The target was bacteriophage lambda head decoration protein D, from Bacteroidota.

Target sequence: MGLTGVKRTGTQGFQKVVFENVVDTLPGGLILDVKKADYPNGYVPEGTLVGRDPATGIGKVLTAVDGAIKPIGLTHRASEVSDGGNTFANGVVISGTARIKALPSVLQTIAADLAKALPRITLV

Starting nanobody (VHH), numbered sequentially along the chain: QLQLVESGGGLVQAGGSLRLSCTASGSTEIMGWFRQGPGKEREFVAVIFWNGSSTYYVDSVKGRFTISRDNAKNTLYLQMNSLKSEDTAVYYCAANKGPEPEFQYWGKGTRVTVSS

Structure prediction before any mutation:
């Protein structure tokens, strides 16, 4: 059980979540190389594109699919950015269904290439 | 903070052309154009990455609109050709300075009206 998707019992609409369905995630999650100064809200958002730096094994946030680091998936949950420690993405979705309009806004603009780079993720 | 100022909007006949400009007060990683038509949600139109070679367009404008940027002038352009009435909208300049994958900065918009 988690607090993800906390719902009001009234009839207020729910905020859209990124994933309609999660089939598979990267085993063991991913340590992210991010700095708190770059995340003023304190979180790496759900649906953030990440890849693993092959030299260090450390995860990088990606805004494009054609850079030096190959995309591996989308973060399943928002990840709190740590002060001076490792930021950990507990779930990185490698297979499932994600809503394009719920992705971070830069990723929405590259949806066709994102789909090609993440062939086990269906973008709807 | 980064400021974005659009210009170039106006009234144009269907089939005509307009060129929009957006001047940024500093450097950016990604810039783009979004638009909001009457009674519609804001939609992505075109984006361009800092190197100028990676561009993306919504399908409805492909072949008609061309995005470009001049990094020395911190200026973004949108050349809009073969305009249609459905292109009528307020056009917004948006920018990302990285590393988070969001457009953090937005202009106030410039109005484009395409008359039949």
């Amino acid at each position: 059980m988690g607090l993800t998707g906390v719902k009001r019992t009234g009839t207020q609409g729910f905020q859209k979540v990124v994933f309609e369905n999660v089939v598979d995630t990267l085993p063991g999650g991913l340590i992210l190389d991010v700095k708190k100064a770059d995340y003023p809200n304190g979180y790496v958002p759900e649906g953030t594109l990440v890849g693993r730096d092959p030299a260090t094994g450390i995860g990088k946030v990606l805004t494009a699919v054609d850079g030096a680091i190959k995309p591996i998936g989308l973060t399943h949950r928002a990840s709190e950015v740590s002060d001076g420690g490792n930021t950990f993405a507990n779930g990185v979705v490698i297979s499932g269904t994600a809503r394009i309009k719920a992705l971070p806004s830069v990723l929405q603009t590259i949806a066709a290439d994102l789909a090609k780079a993440l062939p086990r993720i269906t973008l709807v | 903070q980064l400021q974005l100022v659009e210009s170039g909007g106006g009234l144009v006949q269907a089939g005509g052309s307009l060129r929009l400009s957006c001047t940024a007060s500093g450097s950016t990683e990604i810039m783009g154009w979004f638009r909001q038509g009457p009674g519609k949600e804001r939609e992505f139109v075109a984006v361009i990455f800092w190197n100028g070679s990676s561009t993306y367009y919504v399908d409805s404008v492909k072949g008609r609109f061309t995005i470009s940027r001049d990094n020395a002038k911190n200026t973004l352009y949108l050349q809009m050709n073969s305009l249609k009435s459905e292109d009528t909208a307020v056009y917004y300049c948006a920018a990302n300075k990285g590393p988070e994958p969001e457009f953090q900065y937005w202009g106030k918009g410039t109005r484009v009206t395409v008359s039949s």

All structures and binding effects described here were predicted by computation, not measured.

The first trial made the binder mutation Glu102Val. The glutamate had rested against target Pro104 and hydrogen-bonded to both the backbone and side chain of target Ser105. The prediction flagged a large loss of affinity relative to the starting design. No reliable bound pose emerged, possibly because a valine side chain cannot accept those hydrogen bonds.

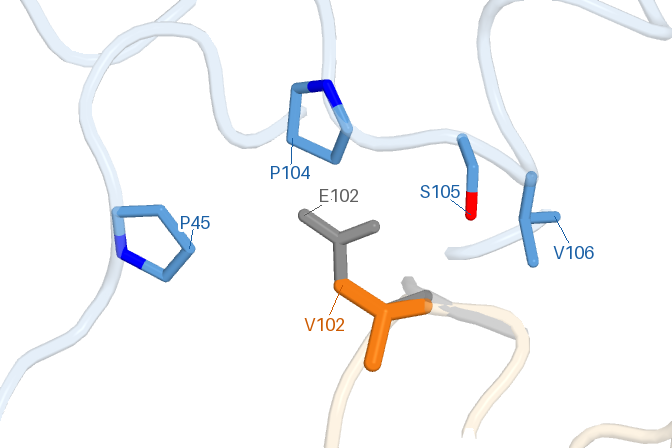
Glu102Val laid onto the earlier pose, with the old side chain gray, the new one orange, and target Pro45, Pro104, Ser105 and Val106 blue. The close-ups each come from a single predicted structure, whose polar contacts are dashed; the discussion ignores those that don't recur across predictions.

Glu102Phe replaced the same partner of target Ser105 with an aromatic ring. The binder was predicted to bind far worse and again could not be placed with confidence. With both a small and a large hydrophobic residue failing, the glutamate's polar contacts looked important, and it stayed.

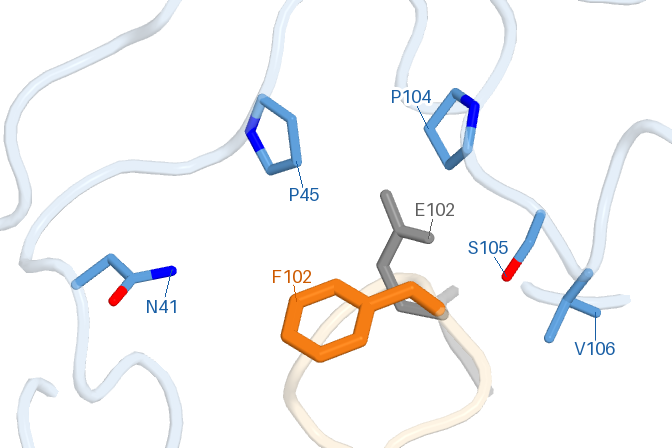
Glu102Phe laid onto the earlier pose, near target Asn41, Pro45, Pro104 and Ser105.

Glu100Gln removed the charge from a binder residue that lay against target Tyr39. In this variant the modelled hold on the target was much stronger, and it became the running best. Glutamine kept the Tyr39 contact and hydrogen-bonded to the backbone of target Asp38, while binder Pro101 reached target Thr48. A neutral amide, able to donate hydrogen bonds, probably suited this acidic neighbourhood better than a carboxylate.

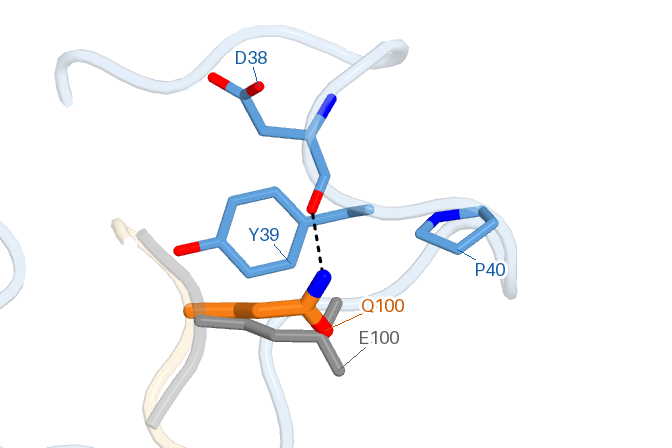
Glu100Gln beside target Asp38, Tyr39 and Pro40.

The next trial combined Ser54Lys and Pro101Ile. The serine had only grazed target Asp66; the proline had touched target Thr48 and Pro104 and made backbone hydrogen bonds with Ser105 and Val106. The pair was flagged for a predicted loss of affinity and was dropped. Lysine formed a salt bridge with target Asp66, and isoleucine added target Thr63 and Leu107 but lost the bond to Ser105. These mostly favorable-looking changes did not explain the result.

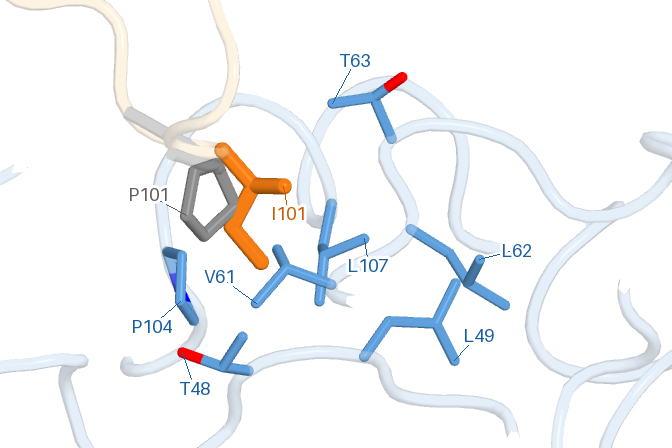
Pro101Ile among target Thr48, Val61, Thr63, Pro104 and Leu107.

Pro101Ile was then paired with Pro99Gly, at a binder proline that had leaned on target Asp38. The binder was expected to bind better, and both mutations entered the running best. Binder Gly99 and Ile101 each hydrogen-bonded through the backbone to target Tyr39, and the isoleucine settled among target Pro45, Thr48, Val61, Thr63, Pro104 and Leu107. Binder Glu29 gained a hydrogen bond to target Thr63, and binder Gln100 now simply lay against target Asp38. Removing both prolines may have let the loop fit this largely nonpolar pocket, though neither mutation was tested alone.

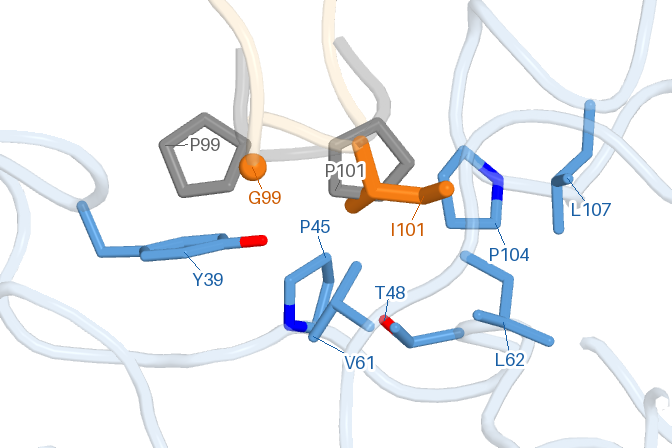
Pro99Gly and Pro101Ile with target Tyr39, Pro45, Thr48, Val61 and Leu107.

Gln100Glu returned a glutamate to the binder position touching target Asp38. This variant's computed hold was much weaker. The two negative charges sat close together, both backbone bonds to target Tyr39 disappeared, and binder Asn96 drew back from target Val106. Repulsion probably displaced the loop.

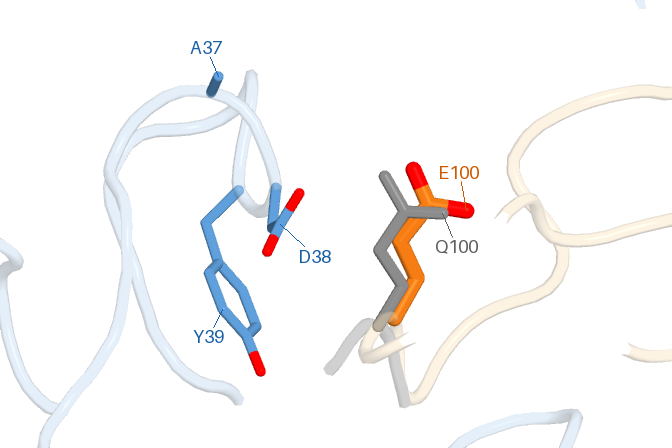
Gln100Glu beside target Ala37, Asp38 and Tyr39.

Phe49Tyr added a hydroxyl to a binder ring that sat against target Ala64 and Ile110. The prediction flagged a gain in affinity, and the mutation was carried forward. Tyrosine kept both contacts and hydrogen-bonded to the backbone of target Thr63, apparently adding a polar anchor at no cost to packing.

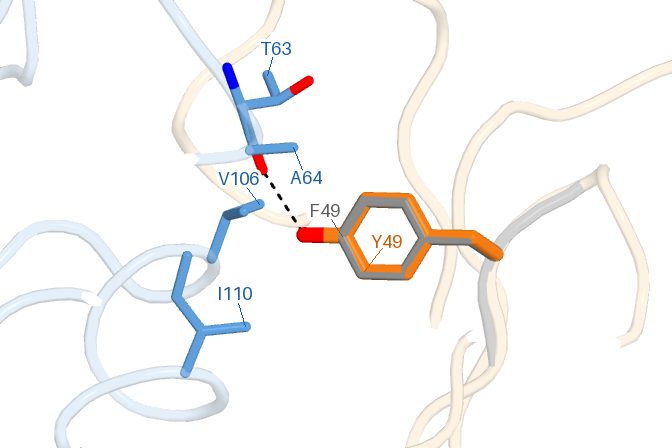
Phe49Tyr with target Thr63, Ala64, Val106 and Ile110.

Gln100Asp put a shorter, acidic side chain where glutamine had met target Asp38. The binder was predicted to bind far worse than the running best. Aspartate lay against target Tyr39 instead, binder Ile101 lost its bond to that tyrosine, and binder Gln104 left target Pro40. As with glutamate, negative charge near target Asp38 was a likely cause.

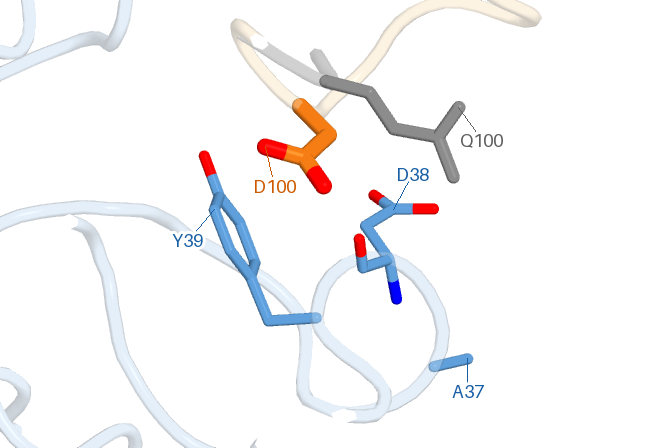
Gln100Asp beside target Ala37, Asp38 and Tyr39.

Glu29Leu and Tyr56Thr came together. The glutamate had hydrogen-bonded to target Thr63, while the tyrosine had covered target Ile110 and hydrogen-bonded to Asp113. In this variant the modelled hold was much weaker. Leucine found no stable partner, threonine only brushed target Thr109, and binder Tyr49 lost target Thr63 and Ala64. New contacts elsewhere, including a salt bridge from binder Glu41 to target Arg99, suggested that the binder had shifted after losing its anchors. The share of each mutation could not be separated.

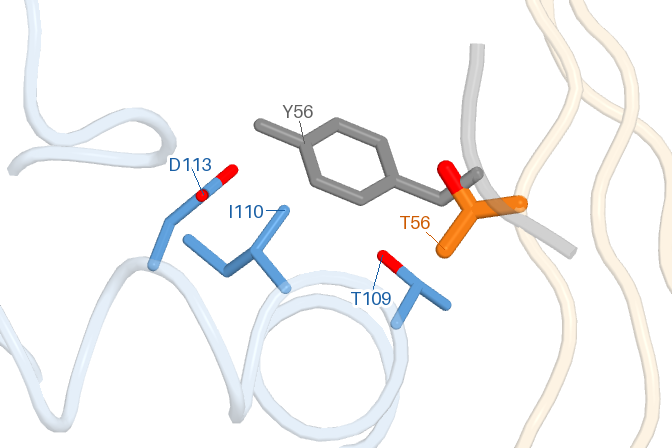
Tyr56Thr near target Thr109, Ile110 and Asp113.

Phe103Val shrank a binder residue that had spanned target Ser105, Val106 and Thr109, with a backbone hydrogen bond to Ser105. It was flagged for a large predicted drop in affinity. No dependable pose was found; valine was probably too small to cover this stretch of helix.

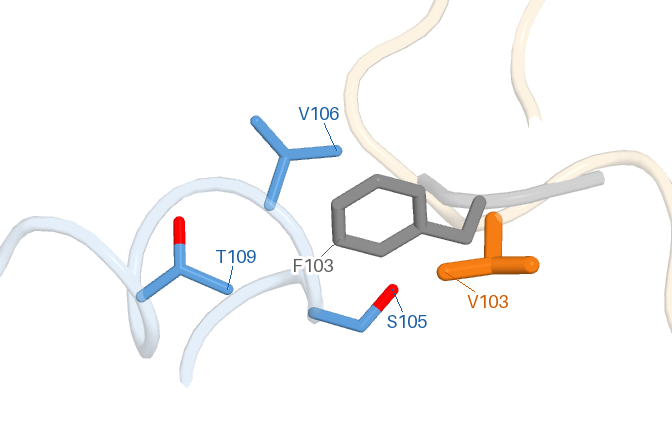
Phe103Val with target Ser105, Val106 and Thr109.

Gln100Tyr exchanged the binder's amide beside target Asp38 for a neutral ring. The binder was expected to bind far worse. The ring lay against target Tyr39, and binder Ile101 lost both its bond to that residue and its contact with target Val61. Avoiding negative charge thus seemed insufficient, and glutamine's slimmer shape probably mattered too.

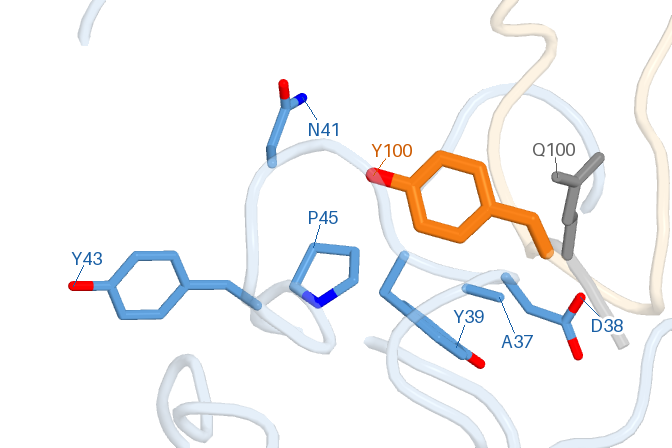
Gln100Tyr near target Asp38, Tyr39, Asn41 and Tyr43.

Asn96Asp altered a binder residue that made only glancing contact with target Thr63 and Val106. The variant's computed hold was much weaker, and its pose was uncertain. Such light contacts did not explain the loss, although a partly buried charge or a disturbed loop shape might have been responsible.

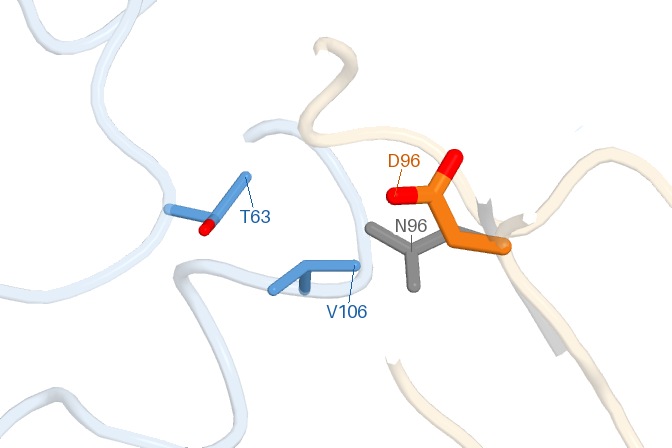
Asn96Asp near target Thr63 and Val106.

Phe103Asn put a small polar residue in place of the ring on target Ser105, Val106 and Thr109. The prediction flagged a large affinity loss and gave no trustworthy pose. Together with the valine trial, this suggested that the helix needed a broad nonpolar surface against it.

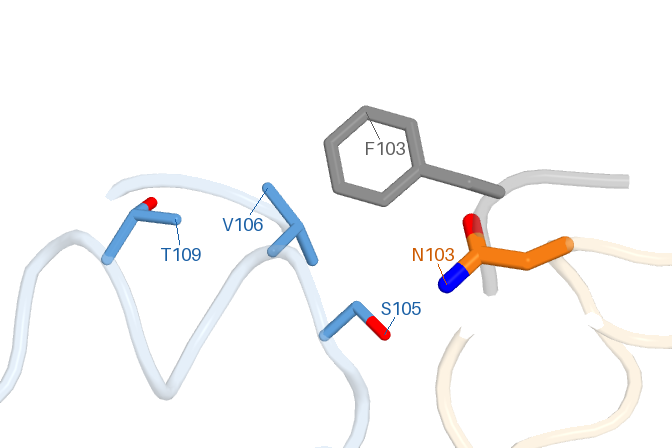
Phe103Asn with target Ser105, Val106 and Thr109.

Ile101Leu moved the branch point of the binder side chain in the pocket around target Thr48, Val61 and Leu107. The binder was predicted to bind worse. Leucine kept most of the pocket contacts and added target Leu49, Val106 and a backbone bond to Ser105, but it lost target Pro45 and the bond to Tyr39. Isoleucine's branching close to the backbone may have positioned the loop better.

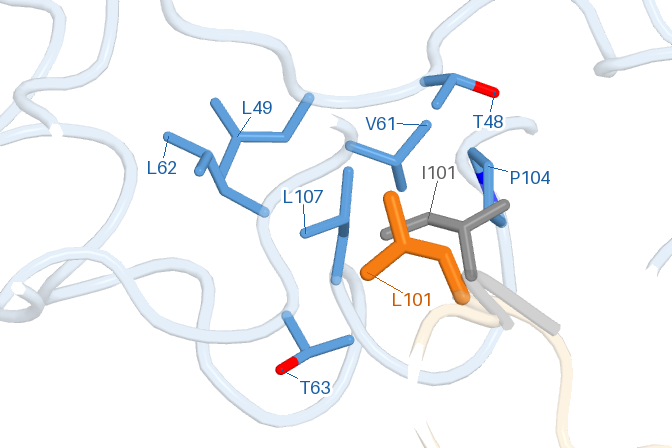
Ile101Leu among target Thr48, Leu49, Val61, Pro104 and Leu107.

Ile101Val and Phe103Trp shortened that pocket residue and enlarged the binder's ring on target Ser105, Val106 and Thr109. In this variant the modelled hold was much weaker. Valine no longer engaged target Tyr39, Pro45 or Val61. Tryptophan kept the helix contacts and added a hydrogen bond to the target Ser105 backbone, while binder Ile30 lost target Val106. An underfilled pocket, an oversized ring or both could have caused the loss.

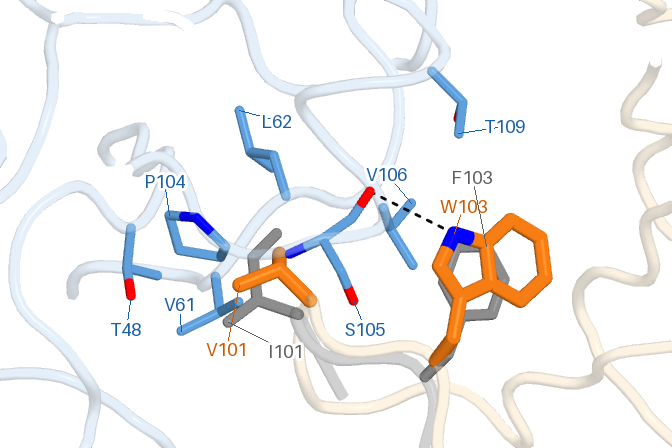
Ile101Val and Phe103Trp with target Thr48, Val61, Ser105, Val106 and Thr109.

Ile101Trp placed a double ring where isoleucine had reached from target Pro45 to Leu107. It was flagged for a large predicted loss of affinity. No convincing complex emerged, most likely because tryptophan was too bulky for the pocket.

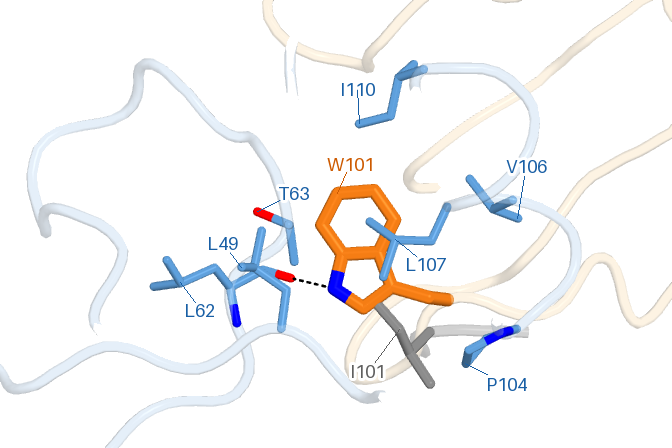
Ile101Trp near target Leu49, Leu62, Thr63, Leu107 and Ile110.

The best design overall carried Phe49Tyr, Pro99Gly, Glu100Gln and Pro101Ile. It had a confidently modelled interface and was predicted to bind far better than the starting nanobody.

Final sequence: QLQLVESGGGLVQAGGSLRLSCTASGSTEIMGWFRQGPGKEREFVAVIYWNGSSTYYVDSVKGRFTISRDNAKNTLYLQMNSLKSEDTAVYYCAANKGGQIEFQYWGKGTRVTVSS

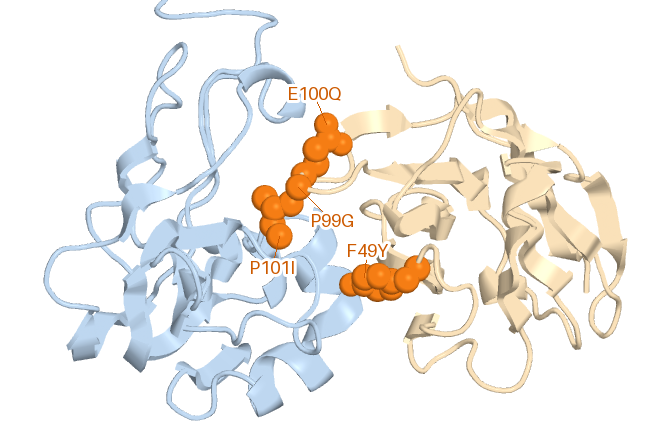
The final complex, with the target pale blue, the binder pale orange, and the side chains that differ from the start as orange spheres.

Against this target, the predictions favored an interface centred on binder positions 99 to 103. They preferred glutamine at 100 beside target Asp38, and isoleucine at 101 in the pocket around target Val61 and Leu107, accompanied by glycine at 99. Position 102 did best with a glutamate hydrogen-bonded to target Ser105, and 103 with a phenylalanine lying along target Ser105, Val106 and Thr109. Around this loop, the favored design used binder Tyr49 and Tyr56 to cover target Ile110 while hydrogen-bonding to target Thr63 and Asp113, respectively. Binder Glu29 also held target Thr63, and binder Ile30, Phe44 and Val47 gave nonpolar support along the helix.

The predictions disfavored acidic residues at binder positions 96 and 100, tyrosine at 100, hydrophobic residues at 102, small residues at 103, and the joint replacement of Glu29 and Tyr56. At 101 they favored a precise shape, with tryptophan far behind and even leucine falling short of isoleucine.